# Changing a minibinder against a bacterial FeoB-type G domain-containing protein

Target sequence: MNIVLVGNPNVGKSVIFNALTGKYVTVSNYPGTTVEVAKGVGKFSGHTLSVIDTPGVNSLTAHSEDEKVTKDILSRSDISAIVQVADSKNMKRSLLLTLELMELNIPLVLNLK

Starting binder sequence: MKRKLLVEVFDLDGNLLEEKPYEQKSVGNLKVVLDGDVDEGVIFRFKDEDGKVLKEVRSERIN

Here is the predicted structure of the unmutated complex.
């Protein structure tokens, strides 16, 4: 299963990434960019997960390098689900991103923390 | 013809937090989970052009 983590900057997305993944975590630049992307492998309910941790973004408009990388990762045809990590105390910013992610027509889990 | 949907997001007290036209013909696969010590949730409501509610997605606690 291929999972992509998405969220606004500084929502604590790395906590969820660490909870989903184990020892096999790599960090490298996304091809052709200086944007770091973390990838890891974990297990959930007996299933092996491949998890990609994207940079924090407020939108998918592709104005910033982080937004371009995130949008490019989300264009993959092999994504099983998107997990959005959201700060419930900043709901408006979170929901604006949620509504953009819903337009991608990929299974979406909104994780309010 | 492709129909526009309306997505409304409410808190549990019934206050509207966000709404936006939704360009897809059908409701996507959305799940909302409350993680940890979150004391509020949300409800997503999907409506057609006539105001008919097609689907609601409520927050679920995972603990």
């Amino acid at each position: 299963m291929n999972i992509v983590l998405v969220g606004n900057p500084n929502v604590g997305k790395s906590v969820i990434f660490n909870a989903l993944t184990g020892k096999y975590v790599t960090v490298s630049n996304y091809p052709g960019t200086t944007v770091e992307v973390a990838k890891g492998v974990g297990k959930f309910s007996g299933h092996t997960l491949s998890v990609i941790d994207t940079p924090g973004v407020n939108s998918l408009t592709a104005h910033s390098e982080d937004e371009k990388v995130t949008k490019d990762i989300l264009s993959r045809s092999d994504i099983s689900a998107i997990v959005q990590v959201a700060d419930s105390k900043n709901m408006k910013r979170s929901l604006l991103l949620t509504l953009e992610l819903m337009e991608l027509n990929i299974p979406l889990v909104l994780n309010l923390k | 013809m492709k129909r526009k949907l309306l997505v409304e997001v409410f808190d549990l007290d019934g206050n509207l937090l966000e709404e936006k036209p939704y360009e897809q013909k059908s409701v996507g696969n959305l799940k909302v989970v409350l993680d940890g010590d979150v004391d509020e949730g949300v409800i997503f409501r999907f409506k057609d052009e006539d105001g008919k509610v097609l689907k609601e997605v409520r927050s679920e606690r995972i603990n």

All structures and effects on binding described here were computed rather than measured, and they may be mistaken.

## Trial 1: E18M, V32L and V38L

In the starting binder, the first incumbent, E18 touched target L95, V32 lay against target L110 and L112, and loop residue V38 met target K113. Changing them to methionine, leucine and leucine was strongly disfavored by the calculation. No reliable binding arrangement emerged, and this trial alone could not single out a cause.

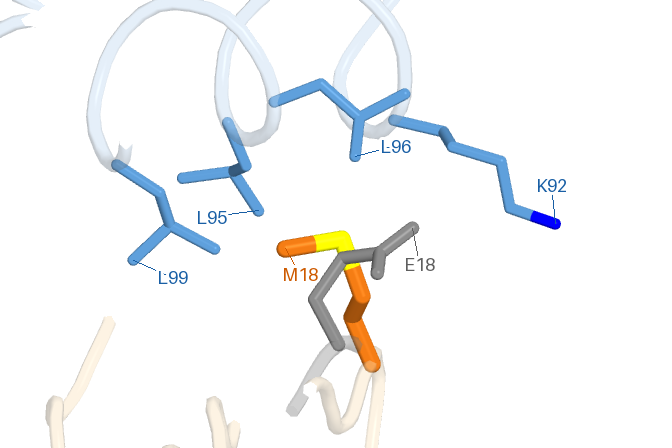
E18M is shown near target K92, L95, L96 and L99, with the old side chain gray, the new one orange and target residues blue. These views use one predicted model apiece and draw its polar contacts as dashes; some don't hold up in repeat predictions, and the text doesn't count them.

## Trial 2: E19S

Binder E19, on the second strand, had no lasting contact with the target. The calculation was indifferent to serine, and the incumbent stayed. S19 made no lasting contact either, suggesting that this side chain mattered little to the interface.

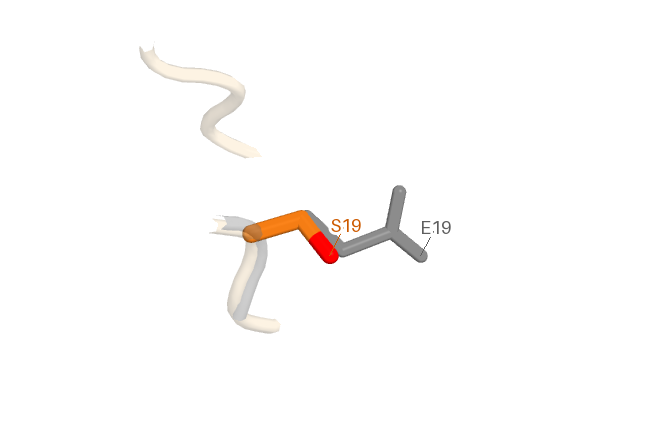
E19S is shown with no target residue near enough to draw.

## Trial 3: V33F

On the binder's third strand, V33 formed backbone hydrogen bonds with target L110 and L112 and touched target N111. Phenylalanine was neither favored nor disfavored, and was not kept. Its ring met target V109 instead of N111 while the backbone bonds persisted, so the strand pairing probably mattered more than the side chain.

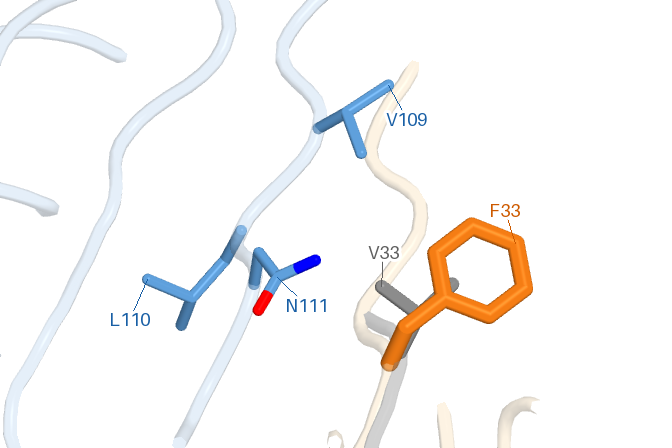
V33F is shown with target V109, L110 and N111.

## Trial 4: E23R, Q24Y and V38W

Binder E23 and Q24 both hydrogen-bonded to target E103, and V38 touched target K113. Arginine, tyrosine and tryptophan together left the prediction essentially level, so the incumbent stood. The binder shifted, with R23 and Y24 only grazing E103, while W38 spread across target S88, L112 and K113. Gains and losses may have cancelled.

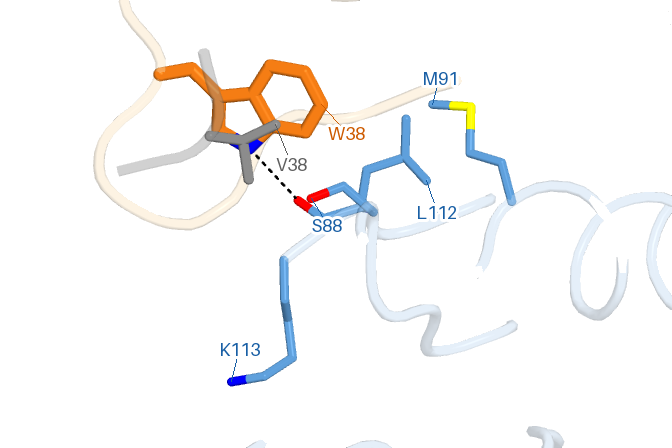
V38W is shown with target S88, M91, L112 and K113.

## Trial 5: V32L

Here leucine alone replaced binder V32, which rested on target L110 and L112. The calculation disfavored it. L32 kept L110 but lost L112, and binder V33 and D35 lost contacts with target N111. Valine's compact, branched shape suits a strand, and the longer leucine probably fitted less well between the paired chains.

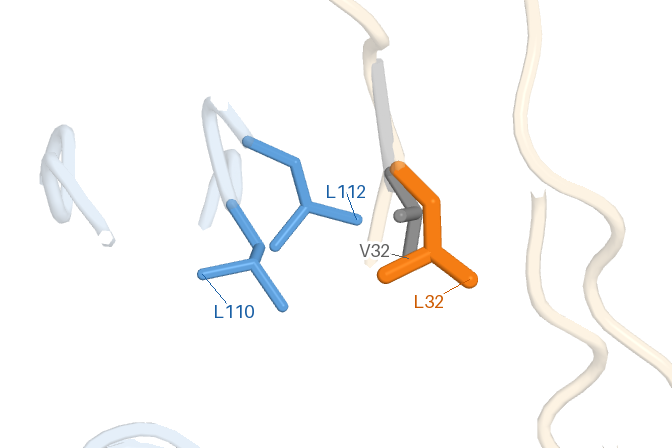
V32L is shown with target L110 and L112.

## Trial 6: K20V, L30D and V32R

Binder K20 lay against target L99, L30 against target L108, and V32 against target L110 and L112. The combination of valine, aspartate and arginine was heavily disfavored, and no dependable complex was predicted. Placing charges against leucines was a plausible cause, although the changes were not separated.

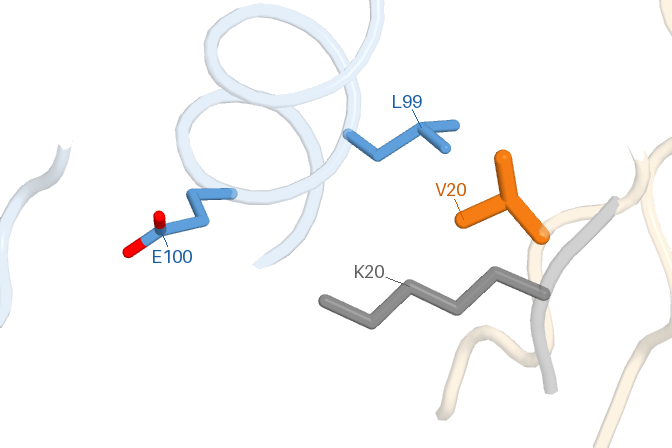
K20V is shown near target L99 and E100, with the variant overlaid on the earlier design's pose.

## Trial 7: E18Q, L30H and V32L

This trial placed glutamine, histidine and leucine where binder E18 had touched target L95, L30 target L108, and V32 target L110 and L112. Again the calculation strongly disfavored the set. The binder found no convincing placement. V32L alone had cost less, so one or both accompanying changes probably added to the penalty.

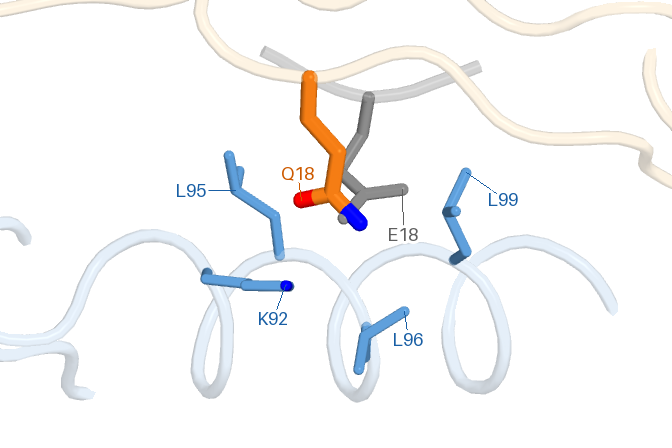
E18Q is shown near target K92, L95, L96 and L99.

## Trial 8: E23P

The backbone of binder E23 hydrogen-bonded to target E103. Proline, which lacks a backbone amide hydrogen, made no appreciable difference to the calculation and was not adopted. P23 rested against E103, and binder K20 gained a salt bridge to that glutamate, perhaps offsetting the lost bond.

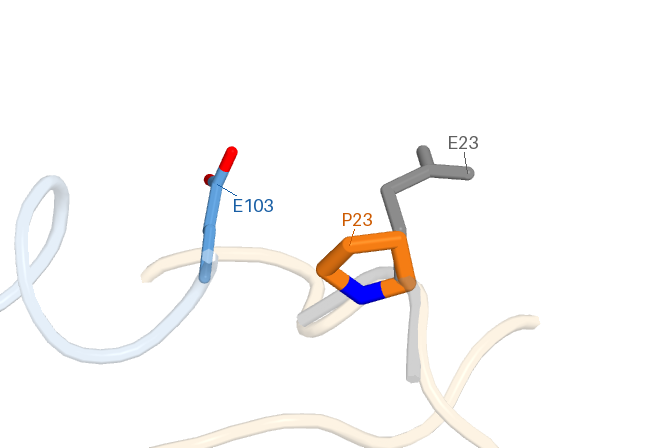
E23P is shown with target E103.

## Trial 9: K20I

Isoleucine replaced binder K20, which had leaned on target L99. The calculation showed no real preference, leaving the incumbent in place. I20 reached target K92, L95 and L96, but binder Y22 traded target M102 and E103 for L99. Packing along the target helix seemed redistributed rather than improved.

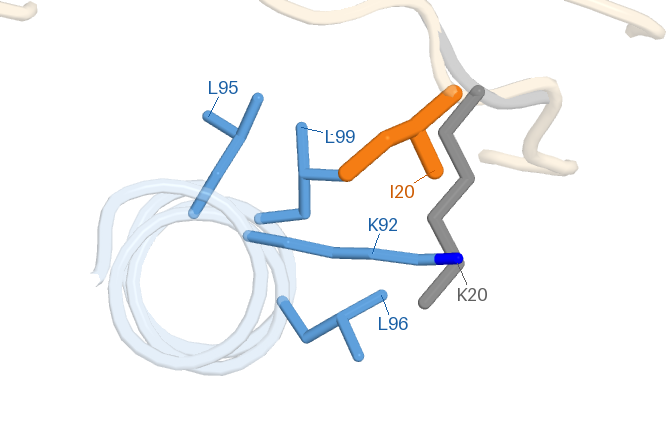
K20I is shown with target K92, L95, L96 and L99, the old binder overlaid on the new pose.

## Trial 10: V32F

Phenylalanine took the place of binder V32 against target L110 and L112. This single change was sharply disfavored by the calculation. No credible complex formed in the model, probably because the ring was too bulky for a site that valine fitted closely.

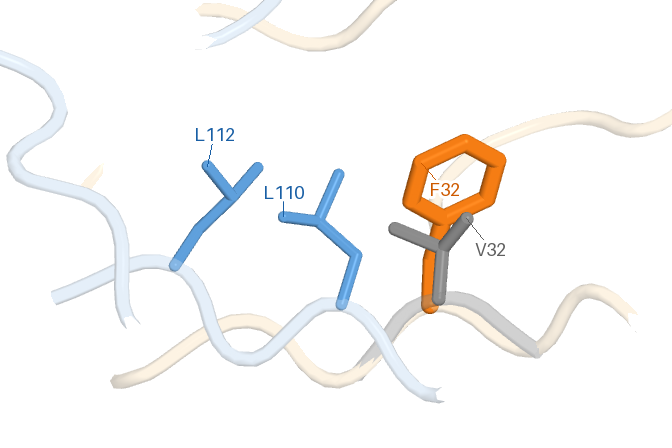
V32F is shown near target L110 and L112.

## Trial 11: G36P

Binder G36, in the loop after the third strand, had no persistent target contact. The calculation strongly favored proline, and this variant became the incumbent. P36 made no persistent contact either, but the binder shifted: V7 gained target L95, K20 gained target L96 and Y22 gained target L99, while L17 and E18 left L95. These contacts did not clearly explain the gain. Replacing flexible glycine with rigid proline may have steadied the loop beside the paired strand.

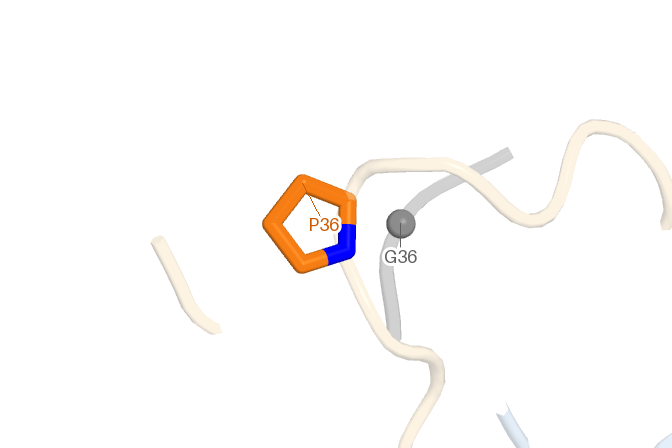
G36P is shown with no target residue within drawing range.

## Trial 12: V7L

In the new incumbent, V7 on the first strand sat against target L95 and L99. Leucine there was strongly disfavored. L7 only brushed target L99 and M102, and binder K20 and Y22 lost their contacts with target L96 and L99, respectively. The longer side chain probably disturbed the seating of the binder's sheet on the helix.

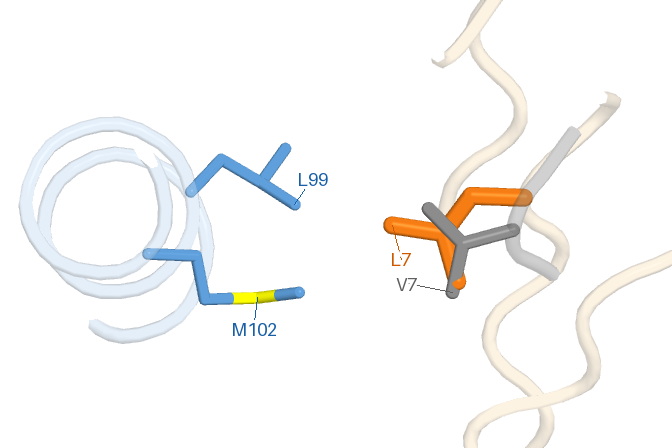
V7L is shown with target L99 and M102, the old binder overlaid on the new pose.

## Trial 13: L34M

Binder L34, at the end of the third strand, packed against target L112. The calculation disfavored methionine in its place. M34 scarcely reached L112, and the binder moved, giving up the V7 and K20 contacts acquired with P36. Branched leucine may have held this end more firmly than flexible methionine.

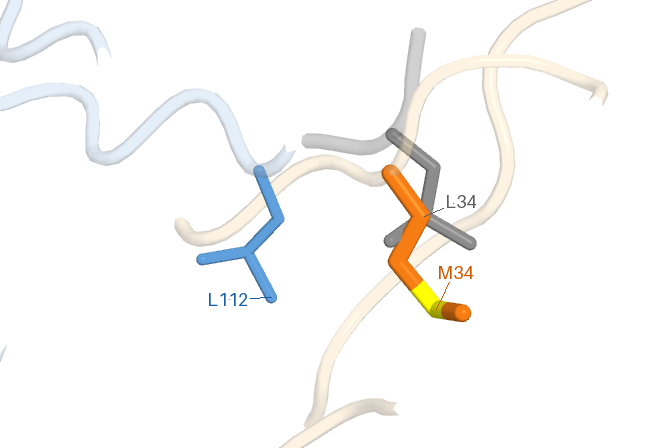
L34M is shown with target L112.

## Trial 14: Q24M

Binder Q24 hydrogen-bonded to the backbone of target L99 and touched target E103. Methionine was favored by the calculation and joined P36 in the incumbent. M24 packed against both residues, while binder Y22 gained target L96 and a hydrogen bond to E103. Nonpolar packing against L99 apparently outweighed the lost polar bond.

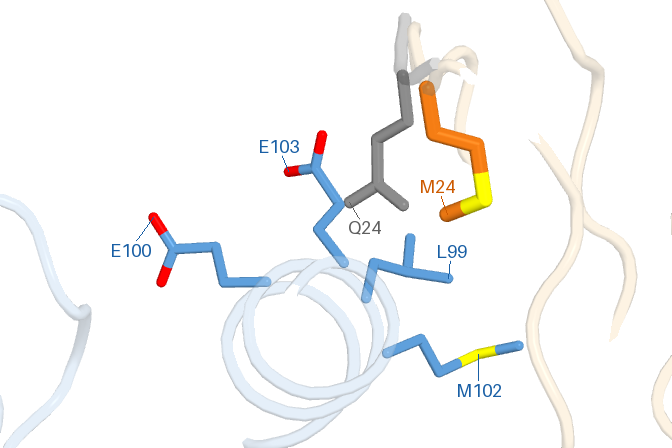
Q24M is shown with target L99, E100, M102 and E103.

## Trial 15: E18R, K31R and V32A

Binder E18 now touched target M91 and K92, K31 paired through its backbone with target L108 and L110, and V32 met target L110 and L112. Two arginines and an alanine, introduced together, were disfavored. R18 hydrogen-bonded to the K92 backbone and reached target L95 and L99, and R31 preserved the pairing, but A32 lost L112. Alanine may have been too small, though its effect was not isolated.

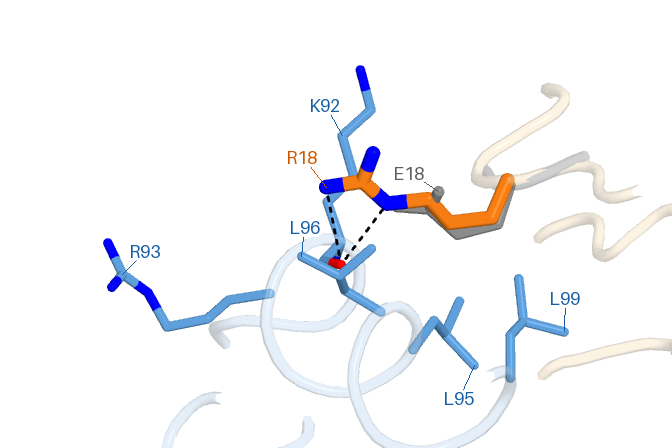
E18R is shown with target K92, R93, L95, L96 and L99, the old binder overlaid on the new pose.

## Trial 16: G28N, K31R and D35G

Binder G28 grazed target M102, and K31 paired with target L108 and L110. Binder D35 hydrogen-bonded to target N111 and the L112 backbone and touched target K113. The calculation favored asparagine, arginine and glycine together, making this variant the incumbent. N28 had no lasting contact, while R31 and G35 retained only the backbone bonds. Binder M24 and N29 gained contacts with M102, so the loop around N29 may have settled better, but no single change could be credited.

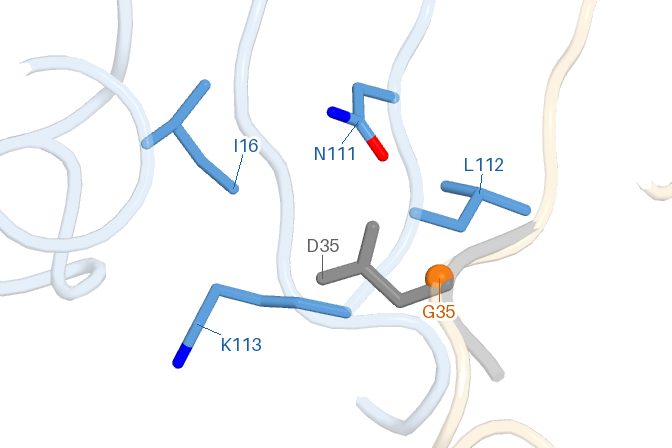
D35G is shown with target I16, N111, L112 and K113.

## The final design

The best design carried Q24M, G28N, K31R, D35G and G36P. The calculation favored it strongly over the start and modelled its interface with confidence.

Final binder sequence: MKRKLLVEVFDLDGNLLEEKPYEMKSVNNLRVVLGPDVDEGVIFRFKDEDGKVLKEVRSERIN

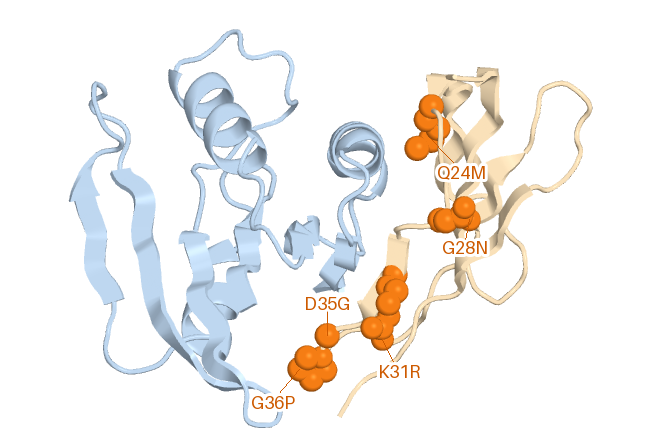
The final complex is shown with the target pale blue, the binder pale orange and the changed side chains as orange spheres.

## What the target wants from a binder

The predictions favored a binder strand whose backbone, from N29 through G35, paired with target L108, L110 and L112. Along it, binder L30, V32 and L34 supplied nonpolar packing of the right size, while position 33 tolerated an aromatic ring. Proline was favored at 36, in the following loop.

The target helix bearing M91, L95, L99 and M102 was covered by the binder's nonpolar V7, V9, M24, F44 and F46, with Y22 hydrogen-bonding to target E103 and K2 forming a salt bridge to it. Methionine was preferred over glutamine at 24, whereas binder positions 19, 20 and 23 each tolerated a substitution.

The predictions argued against enlarging binder V7 or V32 and against methionine at 34. Shrinking V32 or putting polar residues at 30 also looked unpromising, though these were tried only in combinations. Close fit appeared to count for more than added bulk.